# Side chains at the interface of a minibinder and a CoA-binding domain

The target was a bacterial CoA-binding domain-containing protein.

Target sequence: MTDLTRYQDPLAIQRVLNTARTIAVVGLSNNELRASYFVGYYLKRHGYRVIPVNPRAKEILGETSYPSLLEVPEKVDIVNVFRAPDALPEIARQAVRIGADALWCQFGVINEEGARTAEDGGVTVVMDRCIKVEHARYVGRMHWLGFNTQRITSVRAGLQ

Starting binder sequence: DEELIEELRQLVREARELLELFKEYIRLNGDDADDEAIELLERIESVVQQARDMADNSDEGYSEEQLRALYLAVFSLWDRIEDFAEEYQ

Computed backbone of the complex, before any changes:
Amino acid sequence: MTDLTRYQDPLAIQRVLNTARTIAVVGLSNNELRASYFVGYYLKRHGYRVIPVNPRAKEILGETSYPSLLEVPEKVDIVNVFRAPDALPEIARQAVRIGADALWCQFGVINEEGARTAEDGGVTVVMDRCIKVEHARYVGRMHWLGFNTQRITSVRAGLQ
Amino acid sequence: DEELIEELRQLVREARELLELFKEYIRLNGDDADDEAIELLERIESVVQQARDMADNSDEGYSEEQLRALYLAVFSLWDRIEDFAEEYQ
Repeated sequence: MTDLTRYQDPLAIQRVLNTARTIAVVGLSNNELRASYFVGYYLKRHGYRVIPVNPRAKEILGETSYPSLLEVPEKVDIVNVFRAPDALPEIARQAVRIGADALWCQFGVINEEGARTAEDGGVTVVMDRCIKVEHARYVGRMHWLGFNTQRITSVRAGLQ
Repeated sequence: DEELIEELRQLVREARELLELFKEYIRLNGDDADDEAIELLERIESVVQQARDMADNSDEGYSEEQLRALYLAVFSLWDRIEDFAEEYQ
């Protein structure tokens, strides 16, 4: 049984999100009505460099898409995964090979062999978490919880 | 289509997480929460319930149009909440 709590440490998550600049999204869809597209869009909007990894497209979200992680021509800080769990061990091996700082497995992407492979290679693992949700929780949460008593212009009561 | 069903499951989880984040905001900011925040909470709760109902009744059938409409609703709520959060900086 995979111990998911090991891969959901709030401090590790916050460190990964605050230090990363470049995120490769493996399985990023060119369909704007898919979770991976929305995540890619969100990450770009919040200042991350997003690199799509999808062999079925040449460009996604205005960025060149690469057919595999090994073909990405620049440093990748986070390998974010929208793939079937069975694909994770190979993706983990690739993340280790390219020297990524973290392997981030989205909702339902749970594979113990993949997690151990990444850990053994020194790659931080986050699993069964949405990077968009966790960014909102810890970075957006700091925005919401960092609300101070002098701020009075934030209310748009009655306006839609 | 099994791909769309998986997208629905992810949507339900995402919407649930959004609801919990916003509930925590309301709880922590009690008297300071405004009518817009309360309205957003109600809209999030409604969308979460629709997603749960669709997921629970997936064997009874639903159209791709219904799924896409629900997905766009969740996406729109994320945008509104992001705008709302930026105003509190």

Nothing was tested in the laboratory; all structures and effects on binding were predicted by a model.

## The binder's first and third helices

The first mutant had aspartate in place of Glu7, glutamine in place of Glu24, asparagine in place of Leu28 and methionine in place of Glu87. Set against the current lead, the starting design, it was predicted to be a weaker binder. Only Glu7 had made steady contacts, resting against target Arg34 and hydrogen bonding to the backbone of target Ala35. The shorter aspartate may have fallen short, but the mutant could not be placed reliably on the target, and no substitution could be singled out.

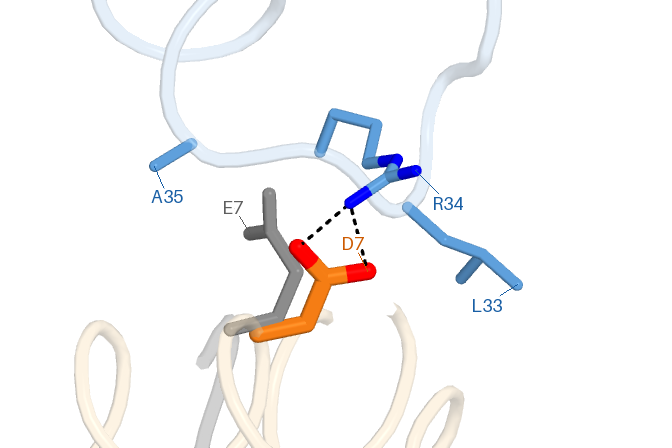
Aspartate in place of Glu7 near target Leu33, Arg34 and Ala35, with the old side chain gray, the new one orange and target residues blue. These views use one predicted model apiece and draw its polar contacts as dashes; the description keeps to bonds found in a majority of the models.

With glutamine in place of both Leu28 and Arg43, leucine in place of Tyr71 and phenylalanine in place of Leu72, the binder was expected to be inferior. Of these residues, only Tyr71 had engaged the target steadily, lying against its Leu33. Losing that broad ring was one possible cause, although the new binding geometry was uncertain.

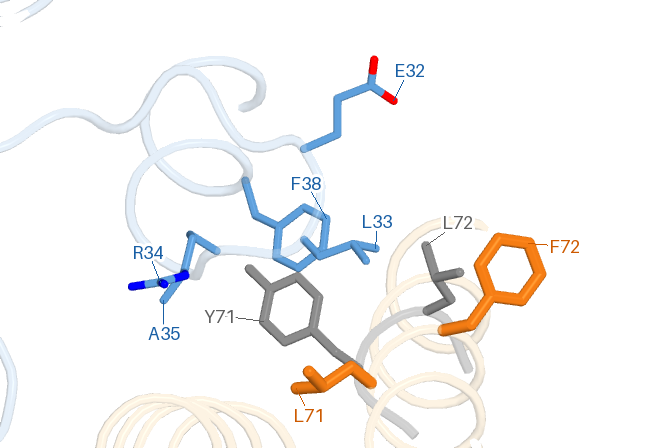
Leucine in place of Tyr71 and phenylalanine in place of Leu72, near target Leu33, Arg34 and Phe38.

A mutant with leucine in place of Glu17, lysine in place of Leu21, asparagine in place of Asp32 and tyrosine in place of Asp34 was predicted to bind far worse. Glu17 had touched target Val133 and formed a salt bridge with target Arg137, against which Leu21 also rested. Removing an acid and adding a base beside that arginine could have caused repulsion, but no dependable complex emerged, and the loop substitutions might also have mattered.

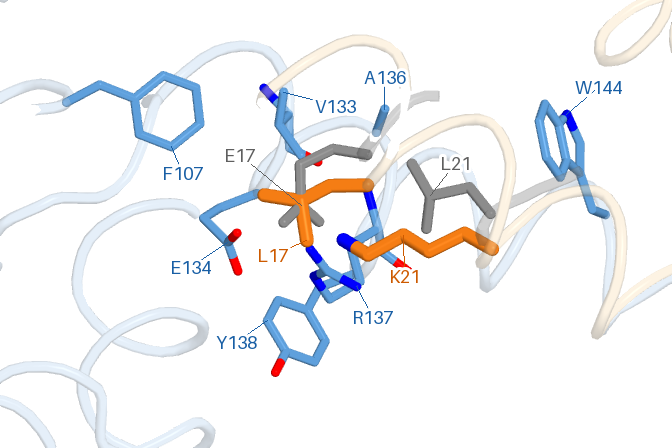
Lysine in place of Leu21 and leucine in place of Glu17, overlaid on the earlier design's pose near target Val133 and Arg137.

## Charged side chains along the helices

In the presence of lysine in place of Glu64, modelled binding appeared diminished. This third-helix glutamate had no steady target partner, and the mutant's position was unresolved, so contacts did not explain the result.

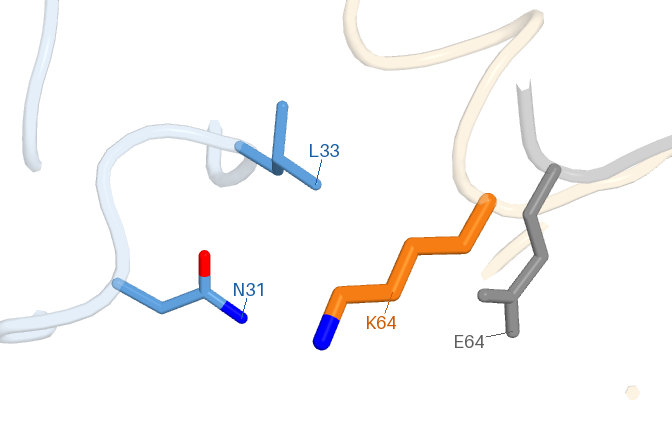
Lysine in place of Glu64, near target Asn31 and Leu33.

Versus the current lead, a mutant with asparagine in place of Glu14 was computed to bind far worse. From the first helix, Glu14 had formed a salt bridge with target Lys132. Asparagine is shorter and uncharged, so the loss of that pairing was the likely cause, though the model offered no trustworthy complex to inspect.

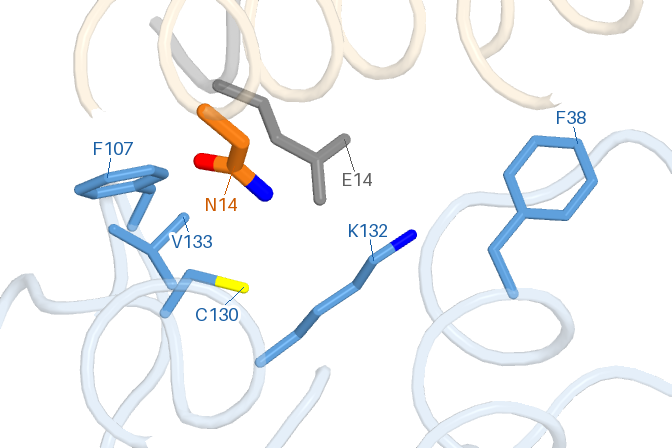
Asparagine in place of Glu14, near target Phe107, Lys132 and Val133.

The mutant with lysine in place of Arg68 was predicted to be a weaker binder than the current lead. The third-helix arginine had lain against target Leu33. Lysine kept the charge but lacked the flat guanidinium group, which may have covered the leucine better. Its own contacts could not be established.

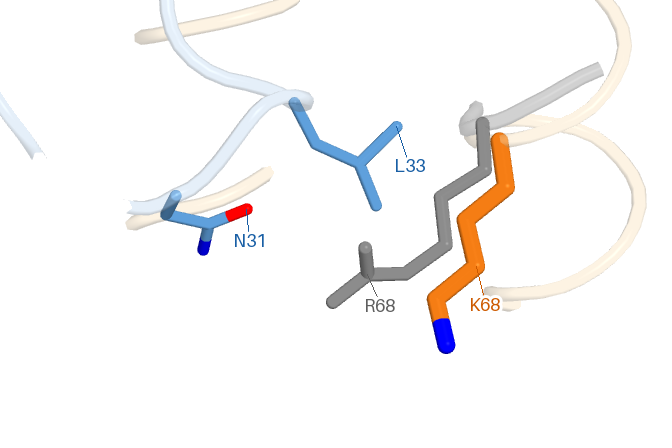
Lysine in place of Arg68, near target Asn31 and Leu33.

With glutamine in place of Glu87, near the end of the third helix, the binder was again expected to be inferior and could not be positioned with confidence. Glu87 had made no lasting contact. Both replacements tried here removed a negative charge, so longer-range attraction to target arginines was a possible, unproven explanation.

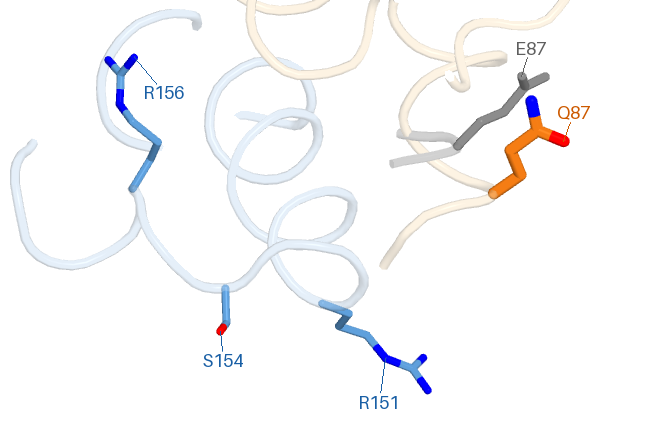
Glutamine in place of Glu87, near target Arg151, Ser154 and Arg156.

The mutant with tyrosine in place of Glu17 was predicted to bind worse. Tyrosine could not reproduce the salt bridge with target Arg137, and its ring may have crowded target Val133. Once more the geometry was uncertain. That so many different substitutions unsettled the complex suggested a marginal starting interface, and the starting design remained the current lead.

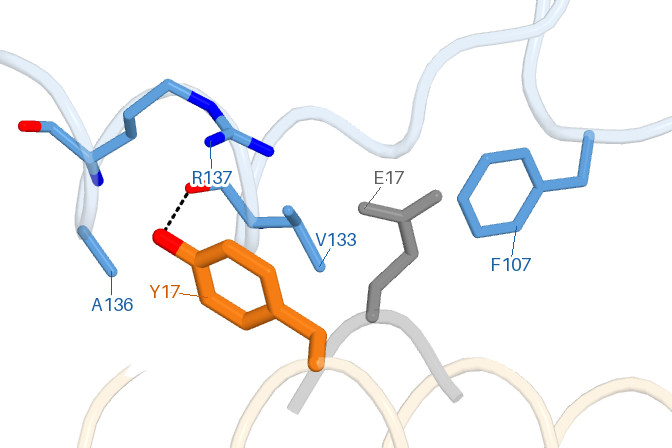
Tyrosine in place of Glu17, near target Phe107, Val133 and Arg137.

In the presence of glutamate in place of Asp79, modelled binding appeared enhanced. The third-helix aspartate had only grazed target Tyr41 and Arg45, whereas glutamate formed a salt bridge with Arg45. Its extra methylene group probably brought the same charge within reach. Elsewhere, binder Tyr88 met target Leu145, while binder Glu17 came near the like charge of target Glu134. This mutant became the current lead.

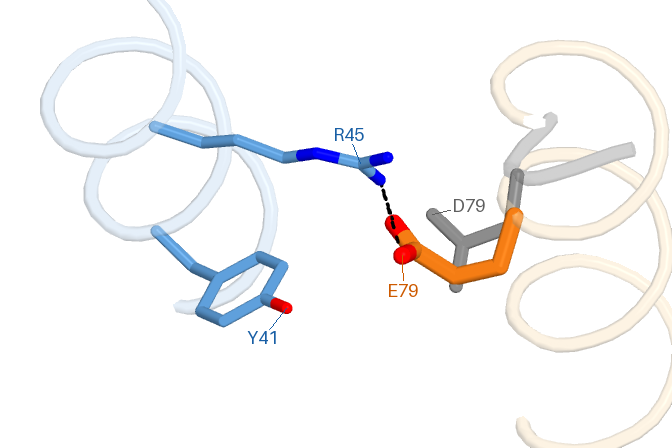
Glutamate in place of Asp79, near target Tyr41 and Arg45.

## A binder loop and the target's Phe107 patch

Versus the current lead, a mutant with asparagine in place of Asp31 was computed to bind better. Neither residue held a steady target contact from this loop, so the effect was presumably indirect. Binder Leu21 and Tyr25 settled against target Met142, binder Glu86 met target Arg141, and binder Glu17 no longer lay close to target Glu134. Binder Leu18 and Phe84 lost their contacts with target Met142 and Leu145, respectively. Asn31 was carried forward.

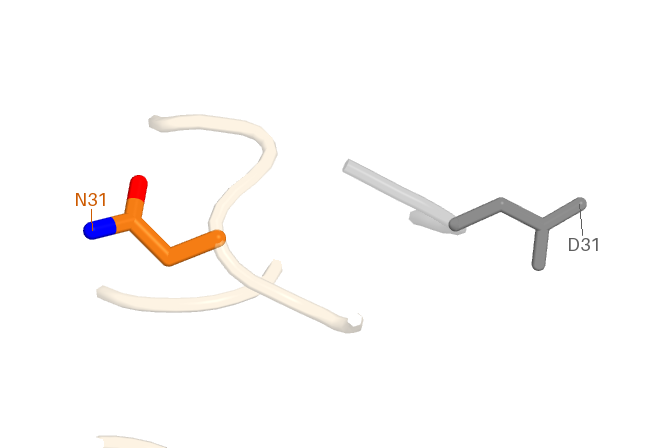
Asparagine in place of Asp31, with the old binder overlaid on the new pose and no target residue close enough to draw.

The mutant with tyrosine in place of Gln10, set against the current lead, was predicted to be a stronger binder. The first-helix glutamine had merely brushed target Ala35, Phe82 and Phe107. Tyrosine pressed against these and target Cys130, and hydrogen bonded to target Gln106. A ring with a polar tip seemed well suited to a greasy patch with a polar edge, and Tyr10 was kept.

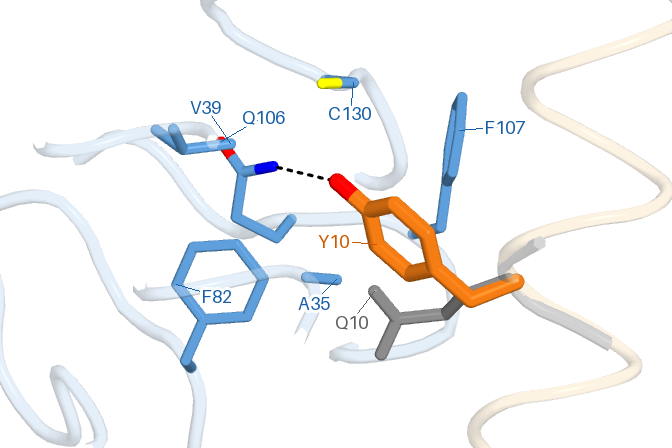
Tyrosine in place of Gln10, among target Ala35, Phe82, Gln106, Phe107 and Cys130.

## The target surface from Lys132 to Gly146

With methionine in place of Ile81, the binder was expected to be far inferior. Both side chains touched target Met142 from the third helix, so the local contact did not explain the drop. Elsewhere, contacts shifted: among the losses, binder Tyr10, Tyr71 and Trp78 parted from target Cys130, Arg34 and Phe38, respectively. The branched, less flexible isoleucine may have supported the helices better, and it stayed.

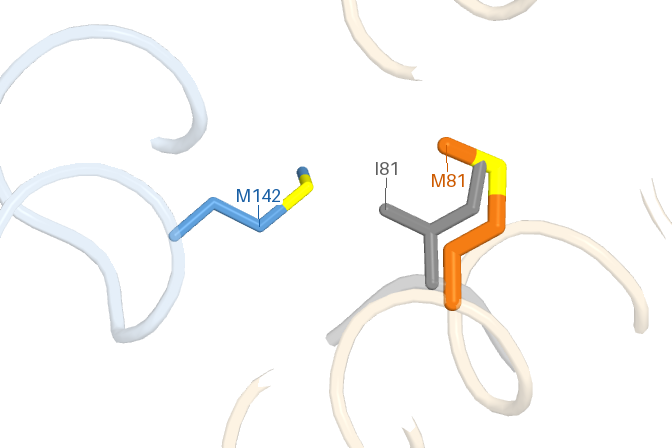
Methionine in place of Ile81, beside target Met142.

The mutant with glutamine in place of Trp78 was predicted to bind about as well. The third-helix tryptophan had covered target Phe38, Tyr42, Lys132, Val133 and Ala136. Glutamine still touched Lys132 and Ala136, and hydrogen bonded to Tyr42 and to both the side chain and backbone of Lys132. Polar bonds apparently offset the lost nonpolar surface. The current lead was unchanged.

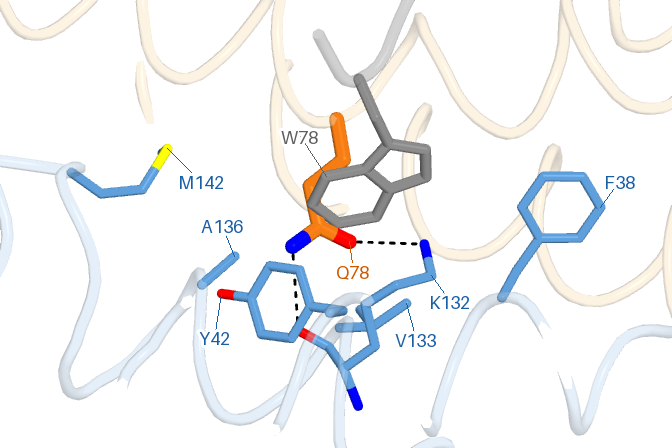
Glutamine in place of Trp78, near target Phe38, Tyr42, Lys132 and Ala136.

In the presence of methionine in place of Leu28, modelled binding appeared unaffected. In the current lead, this first-helix leucine rested on target Gly146; methionine touched target Trp144 instead. One nonpolar contact seemed as useful as the other, and the substitution was not kept.

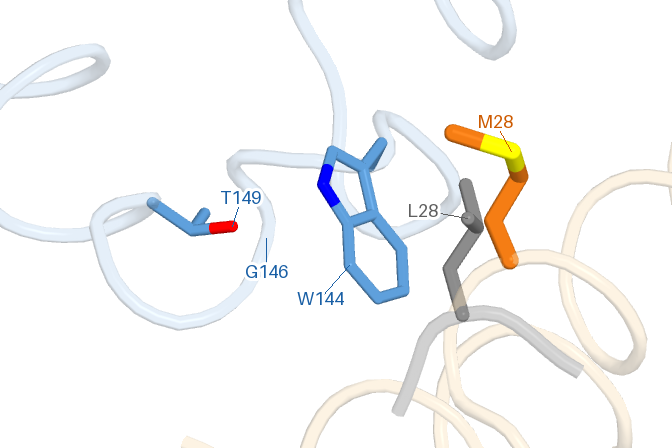
Methionine in place of Leu28, near target Trp144 and Gly146.

Versus the current lead, a mutant with alanine in place of Glu17, alanine in place of Val48, glutamine in place of Trp78 and asparagine in place of Tyr88 was computed to bind better. Ala17 still touched target Val133 but gave up the salt bridge to target Arg137, which paired with binder Glu24 instead. Gln78 again hydrogen bonded to target Lys132, while binder Leu18 and Leu72 reached target Val133 and Phe38, respectively. Position 48 had no steady contact before or after, and Asn88 lost the tyrosine's faint touch on target Leu145. Gln78 alone had made little difference, so the gain presumably needed at least one of the other substitutions. All four were carried forward.

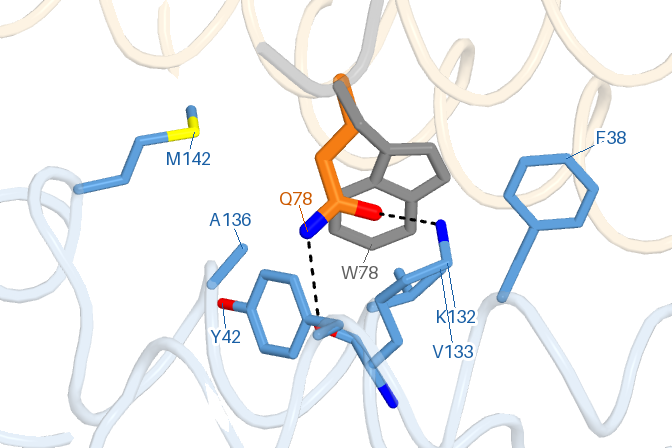
Glutamine in place of Trp78 in the combined mutant, near target Lys132, Val133 and Ala136.

The mutant with phenylalanine in place of Ala17 was predicted to be a far weaker binder than the current lead. Alanine had sat against target Val133, whereas the ring lay against target Phe107 and Arg129. Together with the earlier tyrosine and leucine mutants, this suggested that the site accommodated bulky nonpolar side chains poorly, even when they found new contacts.

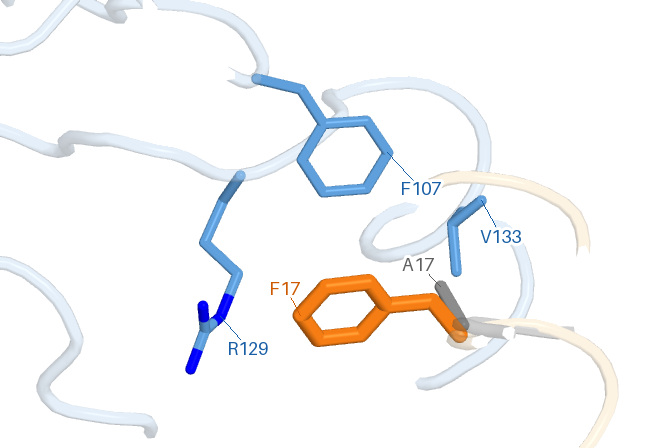
Phenylalanine in place of Ala17, near target Phe107, Arg129 and Val133.

## The whole interface

The best design carried Tyr10, Ala17, Asn31, Ala48, Gln78, Glu79 and Asn88. It was predicted to bind far better than the starting design, with a confidently modelled interface.

Final binder sequence: DEELIEELRYLVREARALLELFKEYIRLNGNDADDEAIELLERIESVAQQARDMADNSDEGYSEEQLRALYLAVFSLQERIEDFAEENQ

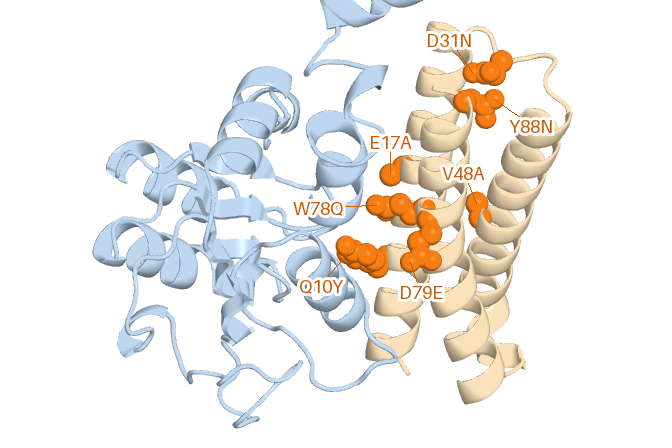
The final complex, with the target pale blue, the binder pale orange and side chains that differ from the start as orange spheres.

The predictions favored acidic binder residues facing the target's basic ones. Binder Glu14 paired with target Lys132, and the longer acid at binder position 79 reached target Arg45. In the final model, binder Glu3 also paired with target Arg34, binder Glu24 with target Arg137, and binder Glu82, Asp83 and Glu86 with target Arg141.

Between these charges, the predictions favored closely fitted side chains: tyrosine at binder position 10 against target Phe82 and Phe107, and isoleucine at 81 against target Met142. Binder Arg68 and Tyr71 covered target Leu33, and binder Phe75 lay on target Phe38 and Tyr41. Position 78 accepted tryptophan or a hydrogen-bonding glutamine. Alanine served at 17, though only tested alongside other substitutions, and the loop did better with asparagine than aspartate at 31.

The predictions argued most strongly against an aromatic ring at binder position 17, asparagine at 14 and methionine at 81. They also disfavored lysine at 64 or 68 and removal of the charge at 87.